The surface that this minibinder covers is a helical face of a DUF2383 domain-containing protein from Cystobacterineae. A patch of leucines offers a nonpolar landing place, with glutamines and both acidic and basic side chains around it.

Target sequence: MAQSMDSKMLSSLQELLHIDVDAVMLYDAALRSITHPMAEQALMEFRSDHLRHIRELNDCIEQFGGERACIGVNAEQCDLHGFTPIEEGMPLEAVFMALVDGEQITNQTYERILKEEWTPEIRSLIDRNFVDEQRHLLWVLKASRTRMWERDAGVRPDV

Starting binder, 65 residues: SEADKKLFDVLRELAKQPLTKEETLEAVREIVKEMERRGEVDSVTVQLALDDPEVLAEFFERMRQ

Computed backbone of the complex, before any changes:
């Protein structure tokens, strides 16, 4: 027996789901350009977080009879929700700024939607995902400001 | 993580107050030191926030929108 939720709550979950899908696409595009080992590792980790968010949100949406989001579709089939696209040949400074802009949109969306009424279970899910998004934004901001891609990725003193 | 959530919740509350950038960062340092004393902070994110106050200022500015 399917449980139901009002259409506002379902629409809000679908908005989060679609933003996480667009974030995965953004990270995929960024990773095609980035070879700095620490940056590559962090971006792969953040991409994985967004994939987990998509799975969790899809499960929640399906439990209440909503439509699953597209995963892995090309950009023509999914709206980027105002994200700056990352294209081949883009300078790395612009790539990181696009990540910053995308994670800012993601953070603002999660924050706004958390203000709505939710059951404790769903609120906990959204809140945990929101913490991930804040962590992502802070990290990419630091990487962008310090121009991490220009730093020597070679040997560091063992500490 | 729970430590990350606590840090970000505190930062968001601080962003609501009319504090200068320096006052905000000093308050964050004190909170993180107390979190460390209690064993509540064990994350790269917390260390990153402490090391570069200009990153924190930009984070606050973007989250205020």
């Amino acid at each position: 027996m399917a449980q139901s939720m009002d259409s506002k709550m379902l629409s809000s979950l679908q908005e989060l789901l679609h933003i996480d899908v667009d974030a995965v696409m953004l990270y995929d595009a960024a990773l095609r350009s980035i070879t700095h080992p620490m940056a590559e590792q962090a971006l792969m980790e953040f991409r994985s977080d967004h994939l987990r968010h998509i799975r969790e949100l899809n499960d929640c949406i399906e439990q209440f009879g909503g439509e699953r989001a597209c995963i892995g579709v090309n950009a023509e089939q999914c709206d980027l929700h105002g994200f700056t696209p990352i294209e081949e040949g883009m300078p790395l400074e612009a790539v990181f700024m696009a990540l910053v802009d995308g994670e800012q949109i993601t953070n603002q969306t999660y924050e706004r939607i958390l203000k709505e009424e939710w059951t404790p279970e769903i609120r906990s899910l959204i809140d945990r995902n929101f913490v991930d998004e804040q962590r992502h934004l802070l990290w990419v901001l630091k990487a962008s400001r310090t121009r991490m891609w220009e730093r020597d990725a070679g040997v560091r003193p063992d500490v | 993580s729970e430590a990350d959530k606590k840090l970000f919740d505190v930062l968001r509350e601080l962003a609501k107050q009319p504090l200068t950038k320096e006052e905000t960062l000093e308050a964050v340092r004190e909170i993180v030191k107390e979190m460390e004393r209690r064993g509540e902070v064990d994350s790269v994110t917390v260390q990153l926030a402490l090391d570069d106050p200009e990153v924190l200022a930009e984070f606050f500015e973007r989250m205020r929108q």

The binder meets this face mainly through helices 1 and 4. Its Phe8, Leu48, Val55 and Phe59 lie against the patch formed by target Leu137, Leu138 and Leu141, while its charged residues pair with opposite charges nearby. Nothing here was measured experimentally: the structures and the effects on binding are all computational predictions. Each step makes one mutation in the parent, meaning the best design so far, and is judged against it.

Step 1, Phe8Trp, is predicted to destabilize the complex severely. In the parent, this helix 1 phenylalanine rests against target Gln134, Arg135 and Leu138. With tryptophan, the binder cannot be placed reliably on the target, so there are no new contacts to inspect. The larger double ring may simply not fit the space. Phe8 stays.

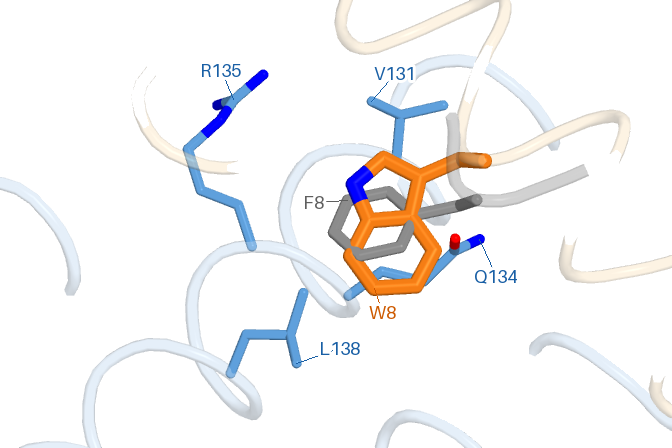
Phe8Trp near target Val131, Gln134, Arg135 and Leu138, with the old side chain in gray, the new one in orange and target residues in blue. In every panel, a dashed line is a polar contact in that particular model; the discussion ignores those that don't recur across predictions.

In step 2, Arg62Tyr leaves predicted binding essentially unchanged. From helix 4, the arginine forms a salt bridge with target Asp101, hydrogen bonds to Gln104, and lies along Val100, Gln104 and Leu141. Tyrosine keeps the packing but gives up the polar bonds. Elsewhere, binder Glu54 loses target Arg145, and binder Met63 loses target Asn107. The broad ring may pack well enough to offset these losses, but the parent keeps its arginine.

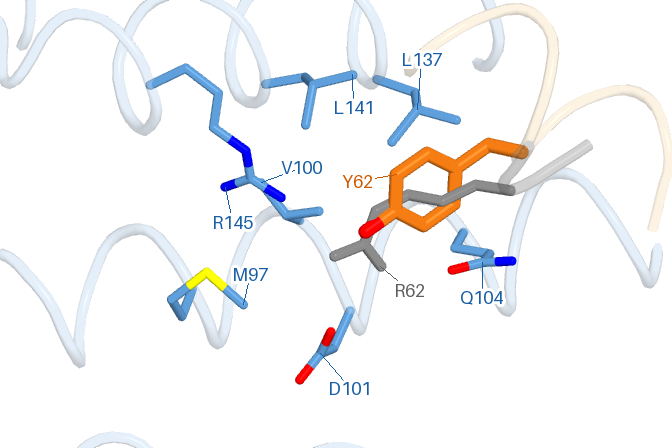
Arg62Tyr with target residues including Val100, Asp101, Gln104 and Leu141.

Asp4Asn, in step 3, is computed to be unfavorable and is set aside. The helix 1 aspartate only grazes target Val131 and Arg135, and asparagine makes no lasting contact. The salt bridge from binder Asp52 to target Lys142 also disappears. Because the two side chains are nearly the same shape, charge is the likely difference: aspartate may be drawn toward Arg135 even without a close pairing.

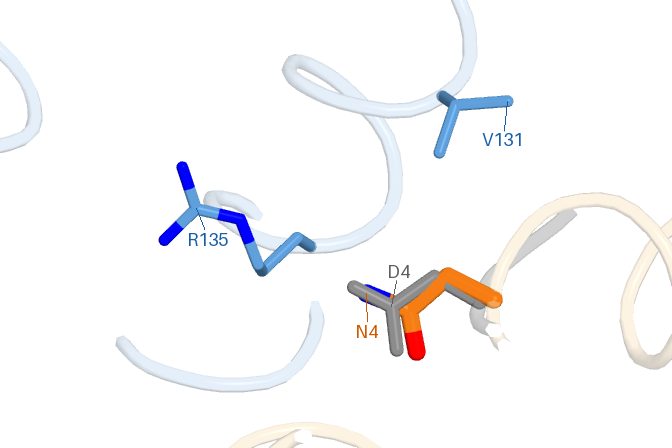
Asp4Asn beside target Val131 and Arg135.

Step 4 brings Glu54Pro, which is predicted to be neutral. The glutamate's salt bridge with target Arg145 goes, and proline puts no contact in its place. Exposed salt bridges often contribute little because water competes for both partners, and proline is probably tolerated because this position lies at the start of helix 4. The parent is retained.

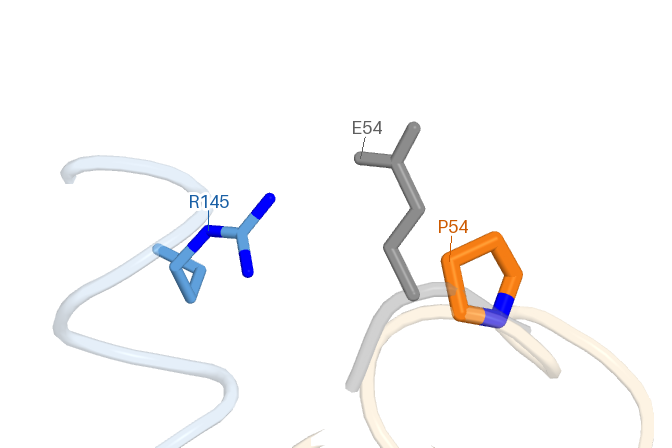
Glu54Pro and target Arg145.

With Phe59Tyr in step 5, predicted binding is reduced. This helix 4 phenylalanine touches target Gln134, Leu137, Leu138 and Leu141, whereas tyrosine holds only Leu137 and Leu138. Other contacts shift as well: binder Val55 leaves target Leu141, binder Asp52 trades target Lys142 for Arg145, and binder Met63 reaches target Gln108 and Glu111. The added hydroxyl seems hard to accommodate among leucines and may nudge the helix aside. The mutation is dropped.

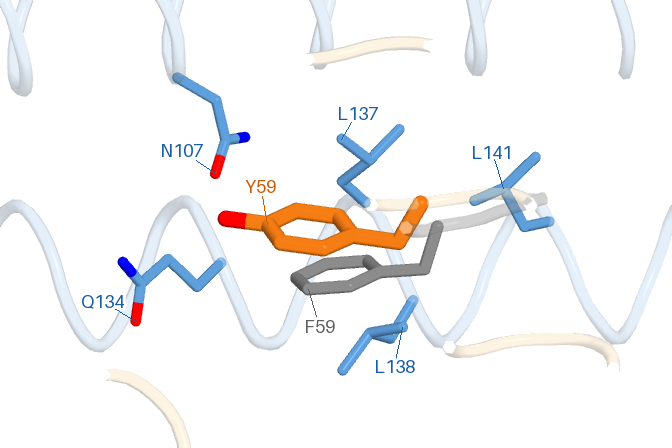
Phe59Tyr among target Asn107, Gln134, Leu137, Leu138 and Leu141.

Step 6, Lys5His, is predicted to diminish binding. The helix 1 lysine runs past target Val131 to form a salt bridge with Asp127. Histidine, shorter and mostly uncharged, keeps only the Val131 contact. Binder Arg12 also loses target Phe130, and binder Asp52 loses target Lys142. The position appears to need reach and positive charge, and Lys5 remains.

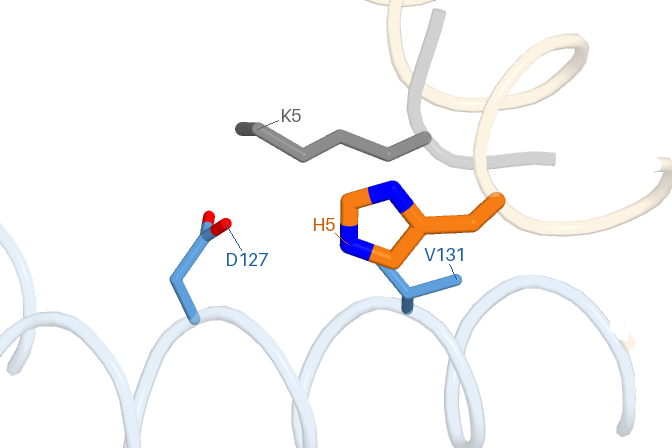
Lys5His beside target Asp127 and Val131.

Phe59Ile, in step 7, is predicted to be strongly deleterious. The parent's ring spans target Gln134 and the leucine patch, but the isoleucine variant yields no trustworthy arrangement of the complex. Being nonpolar is apparently not enough here, perhaps because a short, branched side chain cannot cover the same surface as a flat ring. The parent stands.

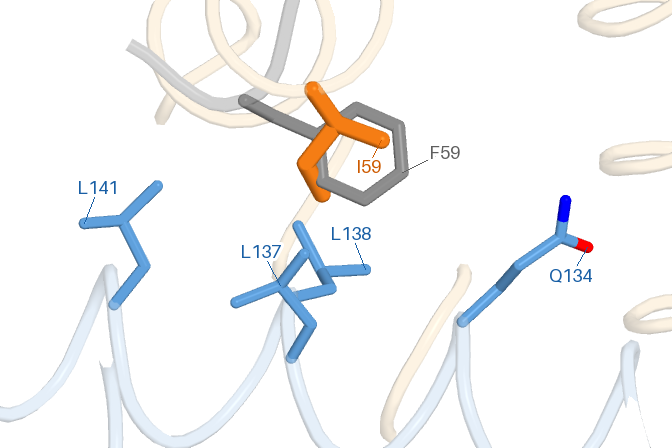
Phe59Ile with target Gln134, Leu137, Leu138 and Leu141.

In step 8, Val44Pro is predicted to stabilize the complex. Neither residue makes steady contact with the target, so the interface does not explain the result. The position lies near the start of helix 3, where proline's restricted backbone can suit the first turn and might help set the binder's shape. This variant becomes the parent.

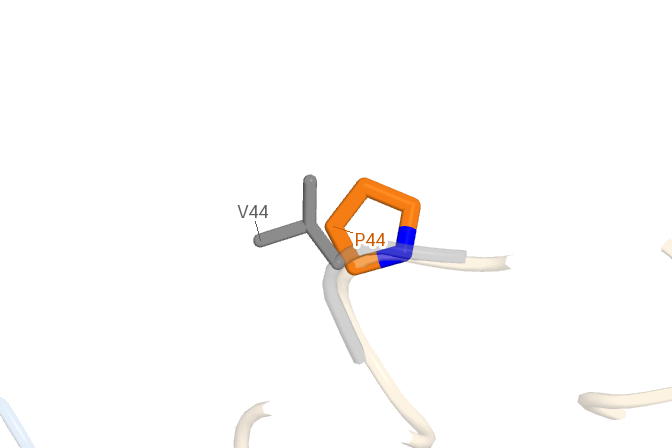
Val44Pro, with no target residue close enough to be drawn.

Predicted binding is about unchanged by Leu56Ala in step 9. The helix 4 leucine leans on target Leu138, which alanine scarcely reaches. That contact seems dispensable, possibly because other binder side chains also cover Leu138. The mutation is not adopted at this step.

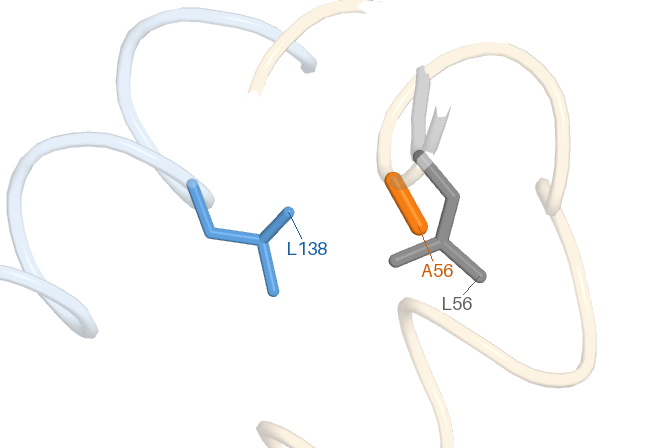
Leu56Ala next to target Leu138.

Step 10, Met63Arg, is computed to be unfavorable. Near the end of helix 4, methionine lies against target Asn107 and Phe130. Arginine exchanges that packing for a salt bridge with target Glu111 and a hydrogen bond to Gln134. New polar bonds are not automatically a gain, and these may fail to repay the lost packing and the cost of stripping water from a charge. Met63 is kept.

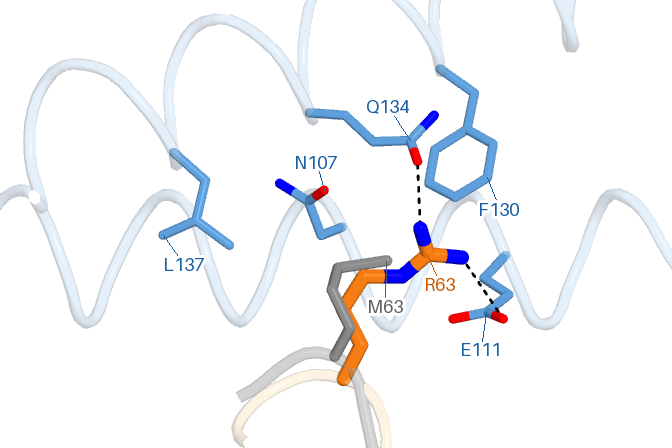
Met63Arg among target Asn107, Glu111, Phe130, Gln134 and Leu137.

In step 11, Phe59Asn is predicted to diminish binding sharply and is rejected. Asparagine still touches target Leu137 and Leu138 but loses Gln134, and binder Arg62 comes away from target Leu141. A small polar amide is probably a poor cover for leucines. Taken with the tyrosine and isoleucine variants, this suggests that the site needs both the shape of phenylalanine and its wholly nonpolar ring.

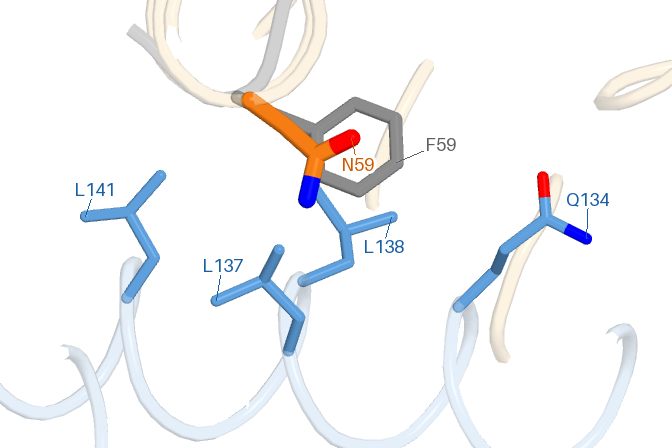
Phe59Asn with target Gln134, Leu137, Leu138 and Leu141.

Phe60Val, in step 12, is predicted to boost binding greatly. Neither side chain at this helix 4 position has a lasting contact with the target, and the only interface change is that binder Met63 leaves target Asn107, so contacts do not account for the gain. One possibility is that a smaller residue lets the binder's own helices settle together better. The new parent carries Pro44 and Val60.

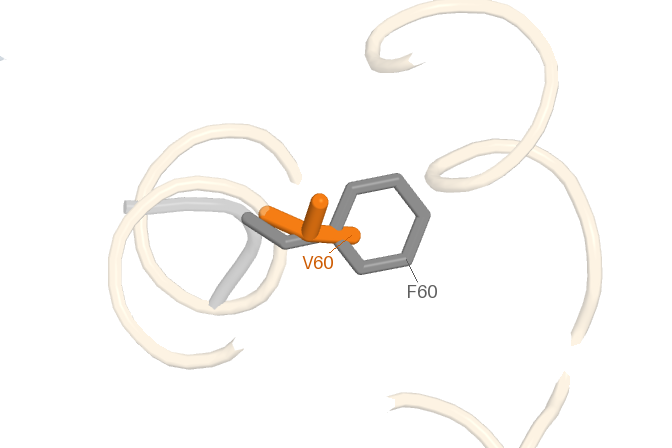
Phe60Val, with no target residue near enough to appear.

Step 13 applies Leu56Ala to this parent, and predicted binding is improved. As before, alanine only brushes target Leu138, where leucine made firm contact. This time, however, binder Arg12 gains packing against target Gln134, binder Phe59 against target Leu141, and binder Met63 against target Asn107. The background differs from that of step 9 only by Phe60Val, one helical turn away, so the two smaller residues may together let the binder seat more closely. A mutation's value can depend on its neighbors. Ala56 is carried forward.

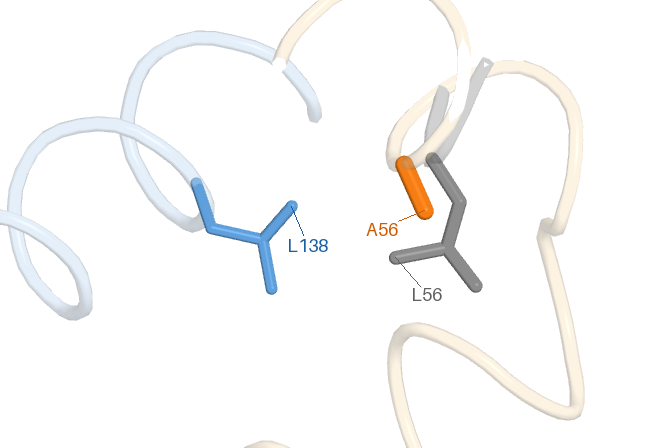
Leu56Ala shown with target Leu138.

Arg62Met, in step 14, is predicted to be neutral. Methionine loses the salt bridge with target Asp101 and the side-chain hydrogen bond to Gln104, but keeps the backbone hydrogen bond and the packing against Val100, Gln104 and Leu141, and adds Leu137. Binder Arg12 stops packing against target Gln134. As with tyrosine, nonpolar coverage seems able to stand in for charge. The parent keeps Arg62.

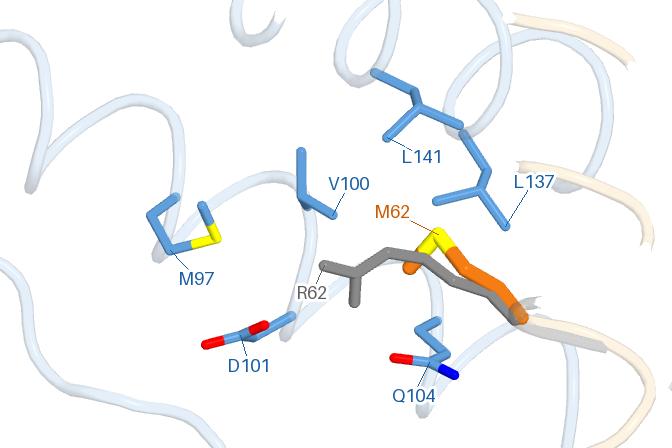
Arg62Met with target residues including Val100, Asp101, Gln104, Leu137 and Leu141.

In step 15, Leu14Ala makes no appreciable difference to predicted binding. Neither residue at this helix 1 position engages the target, which is consistent with that outcome. Binder Thr45 picks up a contact with target Arg135, while binder Arg12 loses its packing against target Gln134. The mutation is not kept.

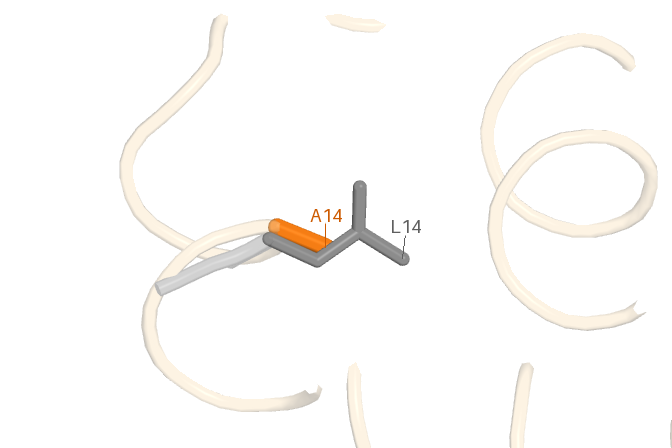
Leu14Ala, with no target residue within drawing range.

Step 16, Arg12Ser, leaves predicted binding about the same. The helix 1 arginine forms a salt bridge with target Glu111, lies against Phe130 and Gln134, and hydrogen bonds to Gln134. Serine hardly reaches Glu111 or Gln134, although binder Arg62 gains a backbone hydrogen bond to target Gln108. The arginine's contacts may do little more than repay the cost of immobilizing a long, well-hydrated side chain. The parent is retained.

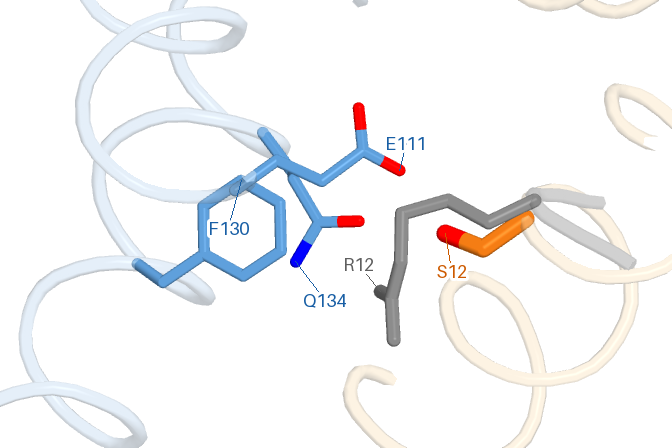
Arg12Ser beside target Glu111, Phe130 and Gln134.

Val55Ile, in step 17, is computed to be neutral. Both helix 4 residues touch target Leu141 and Lys142, and the longer isoleucine also reaches Arg145. In exchange, binder Glu54 loses its salt bridge with that arginine, and binder Arg12 and Met63 lose packing against target Gln134 and Asn107, respectively. The gains and losses plausibly cancel, and Val55 stays.

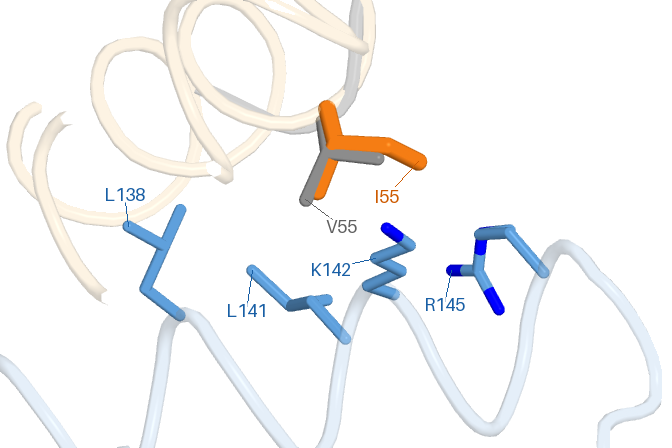
Val55Ile among target Leu138, Leu141, Lys142 and Arg145.

With Phe8Thr in step 18, predicted binding is essentially unchanged. Threonine gives up the ring's contacts with target Arg135 and Leu138, instead touching Phe130, Val131 and Gln134 and hydrogen bonding to Gln134. Nearby, binder Lys5 leaves target Val131, and binder Asp9 approaches the like charge of target Asp127. Binder Arg12 exchanges its contact with target Phe130 and its hydrogen bond to Gln134 for packing against Glu111 and Leu114. Helix 1 can apparently adjust to a smaller residue here, though not to tryptophan. The parent keeps Phe8.

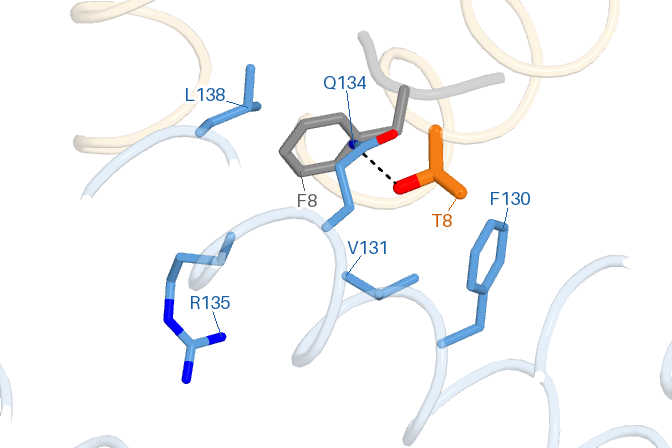
Phe8Thr with target Phe130, Val131, Gln134, Arg135 and Leu138.

The best design in the series is the one from step 13, which combines Val44Pro, Leu56Ala and Phe60Val. Its predicted binding is greatly improved over the start, and its interface is modelled with confidence.

Its sequence: SEADKKLFDVLRELAKQPLTKEETLEAVREIVKEMERRGEVDSPTVQLALDDPEVAAEFVERMRQ

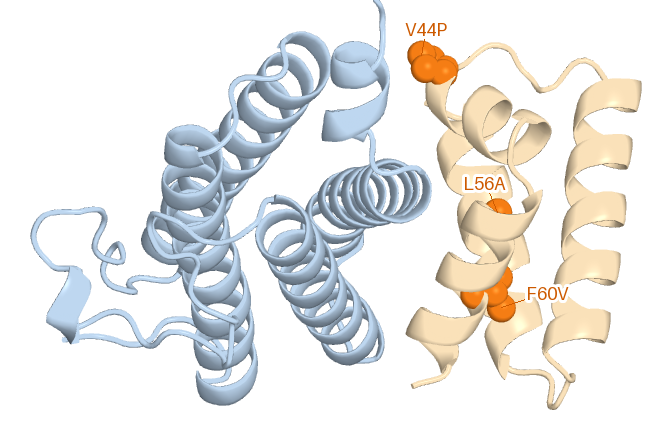
The whole final complex, with the target in pale blue, the binder in pale orange and the side chains that differ from the start as orange spheres.

Against this target, the predictions favor above all a phenylalanine at binder position 59, covering target Leu137, Leu138 and Leu141. Around it, they favor lysine at position 5 to reach target Asp127, aspartate at position 4 near target Arg135, and methionine over arginine at position 63. Binder Leu48 and Asp52 both meet target Lys142 in the best design, though neither was varied.

Other binder positions allow more choice. Position 62 accepts arginine, tyrosine or methionine, all long enough to lie across target Val100, Gln104 and Leu141. Position 55 takes valine or isoleucine, position 8 takes phenylalanine or threonine, and the salt bridges from positions 12 and 54 each appear expendable. Behind the contact surface, the predictions favor proline at 44, valine at 60 and, once that valine is present, alanine at 56. They argue against tryptophan at 8, against removing the charge at 4 or 5, against arginine at 63, and against tyrosine, isoleucine or asparagine in place of the ring at 59.